Tuning a nanobody against a DNA specificity domain protein

The starting design is a 117-residue nanobody that sits against a patch of strands and loops on its target, a type I restriction modification DNA specificity domain-containing protein from Metamycoplasmataceae.

Target: MKKLMNYAIYSNEKLSIDGLDVFYVGVENILPNKKGIKPSSFVPKTGKYTKFEKYDILLGNIGPYLKKIWLADKTGLASPDVLVIKPLESRFGKYIYAHLLNDVFFKYAMLGVKGSILPRCDKNHIMNYSIPDVKNKEKIGDFIYFINKKIEINNKINDNLFV

Starting nanobody: EVQLVESGGGLVQPGGSLRLSCVGSGRIDKSYSVGWYRQAPGQEPEFLARISTSGKLNYADSVKGRFTISRDLAKSTVYLQMDYLKPEDTAVYYCNAINWPTLKEAWGQGTQVTVSS

Numbering is sequential along each chain, with no antibody scheme. The nanobody's framework and CDR2 loop meet the target loop from Asp18 to Asp21, while CDR3 sets Leu103 among the target's Leu15, Val22, Lys51, Thr75, Gly76 and Leu77. All structures and effects on binding are computed, and none has been tested experimentally. Each candidate is built from, and compared with, the best design so far, called the parent.

Is predicted binding enhanced by changing asparagine 58 to serine, isoleucine 98 to valine and leucine 103 to arginine?

Result: No, greatly diminished. No reliable bound structure emerges. Arginine brings a charge near the target's hydrophobic Leu15 and Val22, a plausible problem, though the other substitutions may contribute.

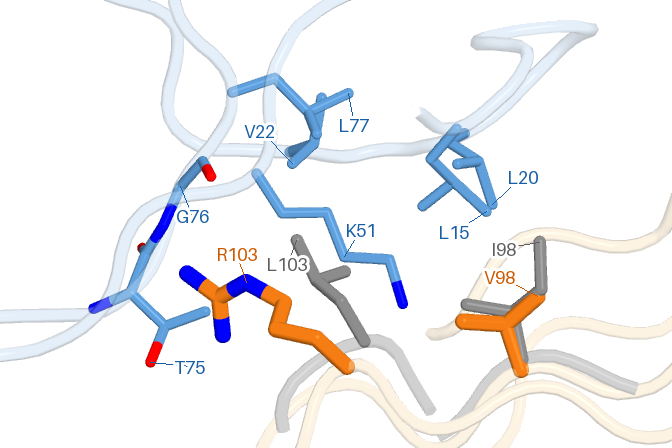
Leucine 103 to arginine and isoleucine 98 to valine, overlaid on the parent's pose, with old side chains gray, new ones orange and target residues, including Leu15, Leu20 and Val22, blue. The close-ups each come from a single predicted structure, whose polar contacts are dashed; the text goes by what most predictions agree on, which may be fewer bonds.

Does changing asparagine 58 to glycine and leucine 103 to phenylalanine make a better predicted binder?

Result: No, a much worse one. Its position on the target is uncertain. Phenylalanine stays hydrophobic but may be too bulky, while glycine removes the side chain that meets target Gly19.

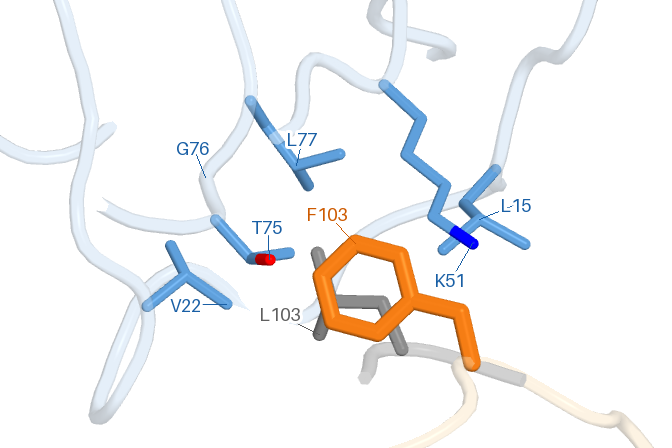
Leucine 103 to phenylalanine among target Leu15, Val22 and Leu77.

Which way, if any, does predicted binding move with asparagine 58 to histidine, leucine 103 to tyrosine and glutamate 105 to valine?

Result: Sharply downward. Two side chains that rest on target Leu15 change together, but without a dependable model of the complex the cause stays open.

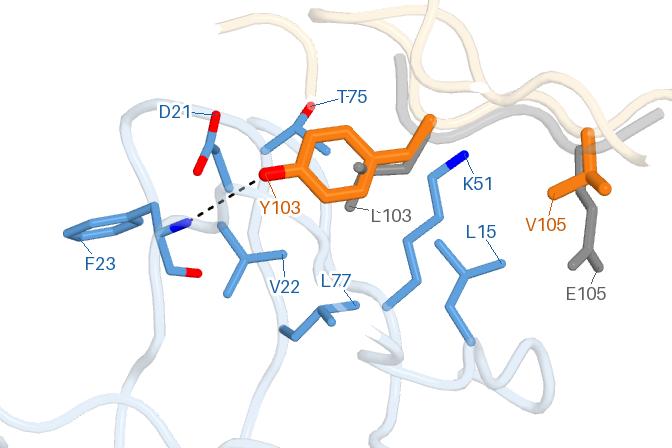
Leucine 103 to tyrosine and glutamate 105 to valine, with target Leu15, Val22 and Lys51.

Is modeled binding enhanced by serine 33 to threonine and lysine 104 to arginine?

Result: No, greatly diminished. The candidate cannot be placed with confidence. Both substitutions are conservative, and the original residues only graze target Leu20 and Lys51, so the contacts do not explain this.

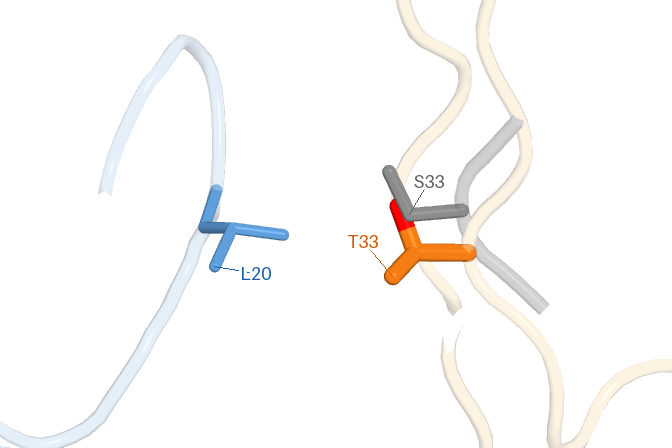
Serine 33 to threonine beside target Leu20.

Does asparagine 58 to threonine make a better predicted binder?

Result: Yes, it does, and this becomes the parent. Threonine still rests on target Gly19 but gives up the hydrogen bond to its backbone. Elsewhere, the nanobody's Leu103 loses its backbone hydrogen bond to target Lys51, while its Lys56 gains a salt bridge to target Asp21. That charge pair may outweigh the losses.

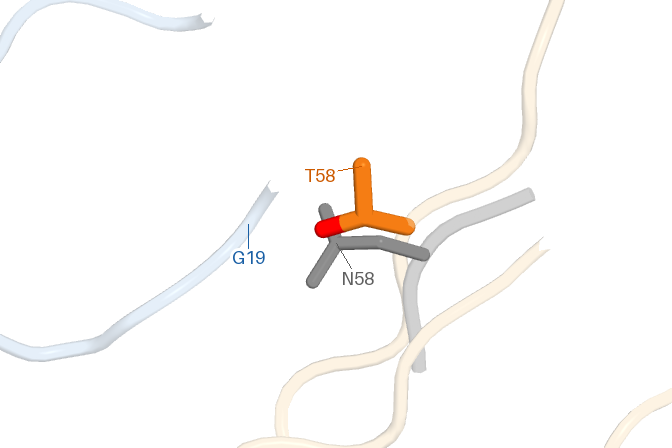
Asparagine 58 to threonine beside target Gly19.

In what direction, if any, do threonine 53 to alanine and glutamate 105 to glutamine move predicted binding?

Result: It stays about level, and the parent is kept. Ala53 adds a backbone hydrogen bond to target Asp21, but the Lys56 salt bridge goes, and the nanobody's Trp100 shifts from target Val22 to Asp21. Gln105 lies against target Leu15 as glutamate does, suggesting that this contact needs no charge.

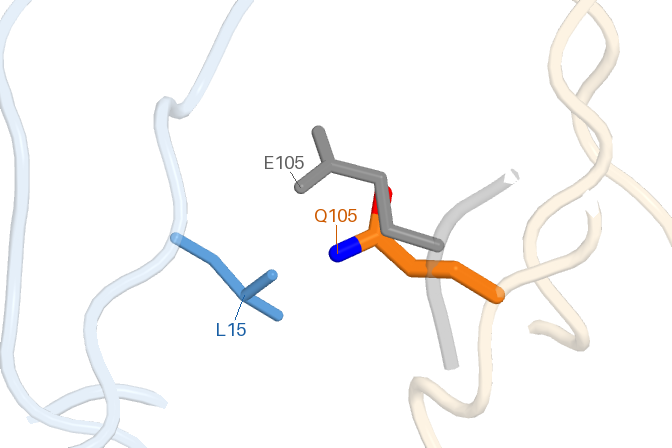
Glutamate 105 to glutamine beside target Leu15.

Is predicted binding enhanced by threonine 102 to arginine?

Result: No, essentially unaltered, so the parent stays. Both residues hydrogen bond to target Lys51 through their backbone, which requires no particular side chain. The nanobody's Trp100 loses contact with target Val22 at little apparent cost.

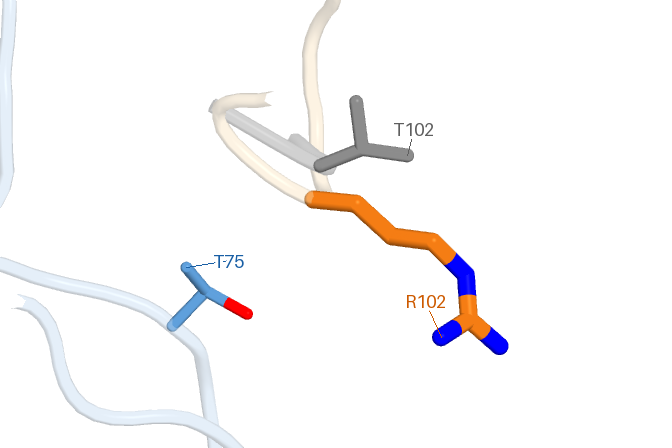
Threonine 102 to arginine, with target Thr75.

Do isoleucine 98 to leucine, proline 101 to tyrosine and leucine 103 to glutamine make a better predicted binder?

Result: No, a far worse one, with no trustworthy placement. Glutamine puts a polar amide against largely nonpolar target surface, and losing proline may loosen CDR3, but neither effect is isolated.

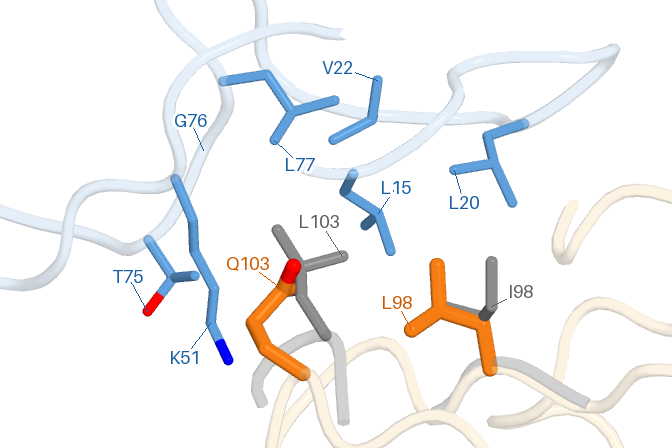
Leucine 103 to glutamine and isoleucine 98 to leucine, overlaid on the parent's pose near target Leu15, Leu20 and Val22.

Where does predicted binding go with arginine 50 to glutamate and leucine 103 to isoleucine?

Result: Steeply downward, and the complex becomes uncertain. In the parent, Arg50 hydrogen bonds to the backbone of target Asp18 and lies across Gly19 and Leu20. This acidic loop may repel glutamate, and isoleucine's different branching may also fit poorly.

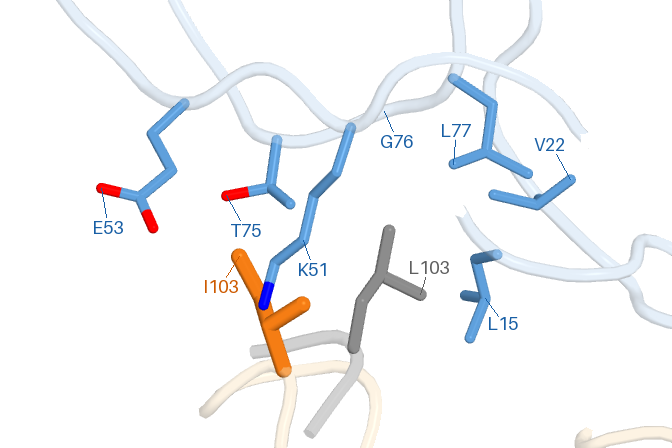
Leucine 103 to isoleucine, overlaid on the parent's pose near target Leu15, Val22 and Lys51.

Is modeled binding enhanced by serine 33 to tyrosine?

Result: Yes, enhanced, and the substitution is carried forward. Where serine only brushes target Leu20, tyrosine reaches from CDR1 to cover Leu20 and Val22 and hydrogen bond to Asp21. A ring tipped with a hydroxyl seems well suited to this mixed surface. Meanwhile, the Lys56 salt bridge is lost, and the backbone hydrogen bond to target Lys51 passes from the nanobody's Thr102 to Leu103.

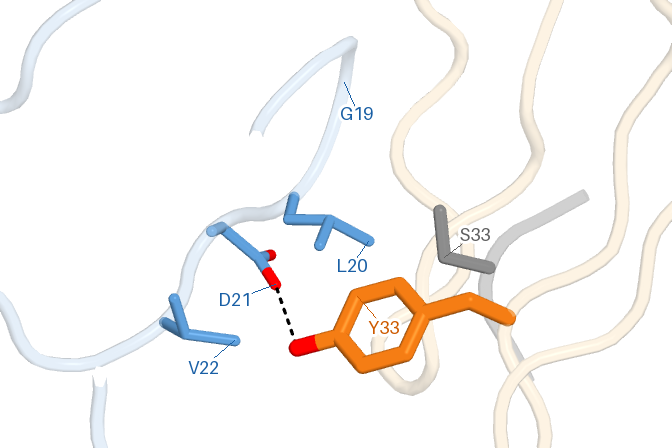
Serine 33 to tyrosine beside target Leu20, Asp21 and Val22.

Does leucine 103 to histidine make a better predicted binder?

Result: No, a much worse one. Leucine's contacts with target Leu15, Lys51 and Thr75 give way to an uncertain complex. This lone substitution pins the loss on position 103, where a flat, polar ring is probably a poor replacement for a branched hydrocarbon.

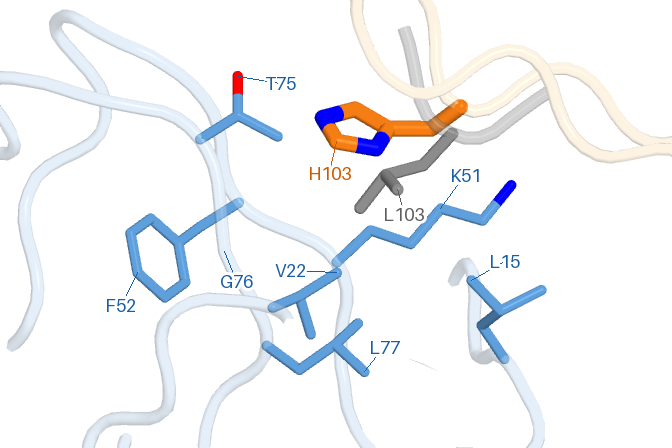
Leucine 103 to histidine, overlaid on the parent's pose near target Leu15, Lys51 and Thr75.

Which way, if any, do asparagine 99 to lysine and threonine 102 to arginine move predicted binding?

Result: Upward, giving a new parent. Thr102 has no stable contact at this stage, whereas Arg102 forms a salt bridge with target Glu53. Position 99 makes no lasting contact before or after. The bridge is a tempting explanation, but arginine alone is neutral in an earlier parent, so it may need help from Lys99 or Tyr33.

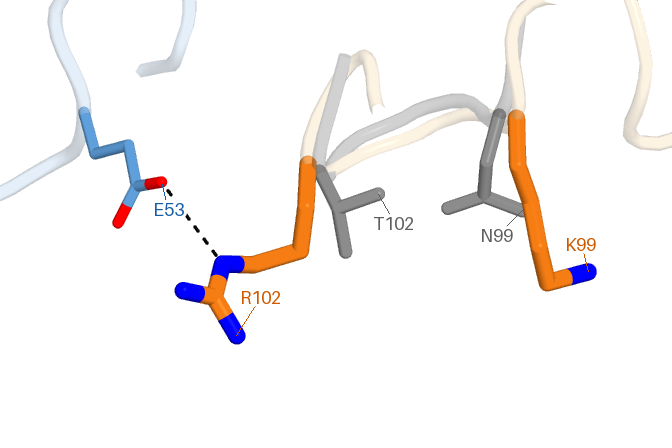
Threonine 102 to arginine and asparagine 99 to lysine, with target Glu53.

Is predicted binding enhanced by tyrosine 33 to serine, threonine 58 to tyrosine and arginine 102 to serine?

Result: No, greatly diminished. Ser33 gives up nearly all of tyrosine's contacts, and Ser102 trades the Glu53 salt bridge for a backbone hydrogen bond to target Lys51. Tyr58 still meets target Gly19. Extra packing by the nanobody's Tyr37 and Leu103 apparently cannot compensate.

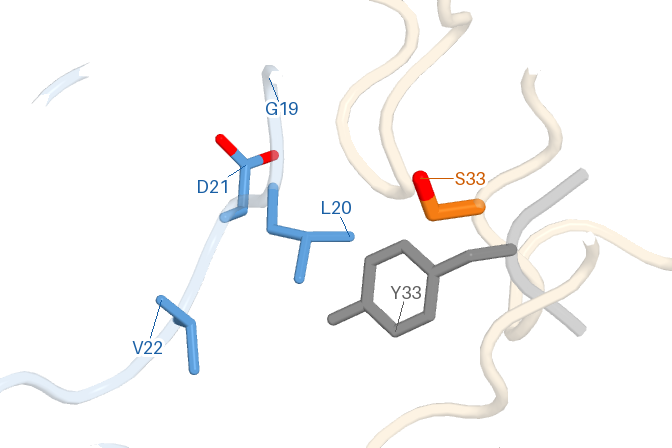
Tyrosine 33 to serine beside target Leu20, Asp21 and Val22.

Do tyrosine 33 to threonine and leucine 103 to isoleucine make a better predicted binder?

Result: No, a far worse one, lacking a reliable bound structure. Threonine is probably too short to span target Leu20 through Val22, and isoleucine reshapes the contact with target Leu15. Either could be responsible.

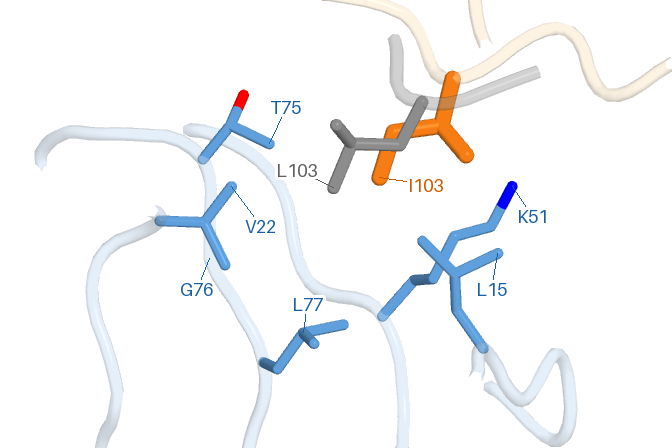
Leucine 103 to isoleucine, overlaid on the parent's pose among target Leu15, Val22 and Thr75.

Where does modeled binding go with threonine 58 to tyrosine, tryptophan 100 to leucine and arginine 102 to histidine?

Result: Sharply downward. Leu100 loses tryptophan's hold on target Val22 and Thr75, and His102 has a backbone hydrogen bond to target Lys51 in place of the Glu53 salt bridge. Tyr58 stays on target Gly19, but the nanobody's Tyr37, Ser52 and Ser54 lose hydrogen bonds to target Asp18 and Asp21, suggesting a wider disturbance.

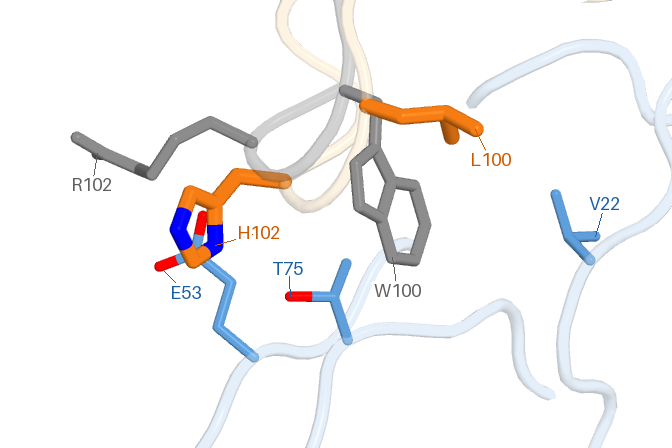
Arginine 102 to histidine and tryptophan 100 to leucine, with target Val22, Glu53 and Thr75.

Is predicted binding enhanced by lysine 30 to arginine, tyrosine 33 to serine and tryptophan 100 to tyrosine?

Result: Yes, enhanced, and all three are kept. Ser33 again loses tyrosine's contacts, but position 100 now leaves target Val22 and Thr75 to lie against Asp21 and hydrogen bond to its backbone. The Lys56 salt bridge returns, while position 30 still has no stable contact. Tyr100 may take over part of Tyr33's role, though no single substitution can be credited.

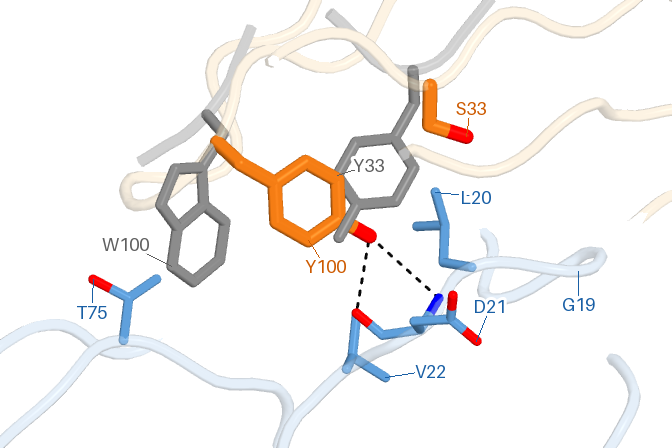
Tryptophan 100 to tyrosine and tyrosine 33 to serine, with target Leu20, Asp21, Val22 and Thr75.

This candidate is the best overall, with a confidently modeled interface and far better predicted binding than the start. It carries Arg30, Thr58, Lys99, Tyr100 and Arg102.

Final nanobody: EVQLVESGGGLVQPGGSLRLSCVGSGRIDRSYSVGWYRQAPGQEPEFLARISTSGKLTYADSVKGRFTISRDLAKSTVYLQMDYLKPEDTAVYYCNAIKYPRLKEAWGQGTQVTVSS

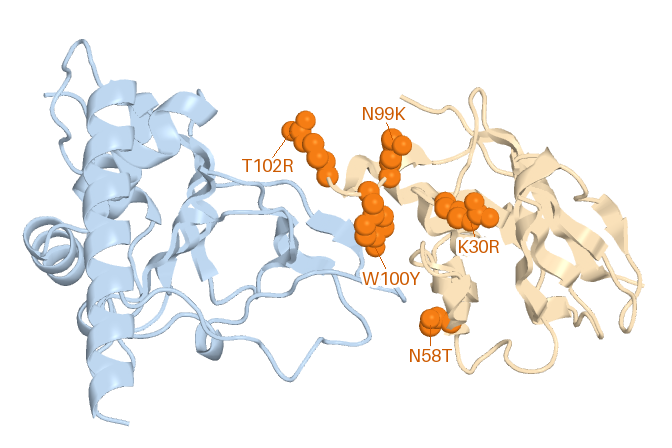
The final complex, with the target pale blue, the nanobody pale orange and side chains that differ from the start as orange spheres.

The predictions favor a binder that surrounds the target's acidic loop with hydrogen bond donors and positive charges: Tyr37 and Arg50 at Asp18, supported by Phe47, and Ser52 and Lys56 at Asp21. They also favor a compact threonine at 58 against target Gly19, a tyrosine reaching Asp21 from either 33 or 100, and arginine at 102 when it can pair with target Glu53. Hydrophobic contact comes from Ile98 on target Leu20 and from Leu103 beside target Leu15 and Val22.

Above all, they favor keeping Leu103. Every candidate that replaces it fares far worse, although only histidine is tested alone. Glutamate at 50, tyrosine at 58 and losing the aromatic ring at 100 also look best avoided, with the caution that each appears only alongside other substitutions.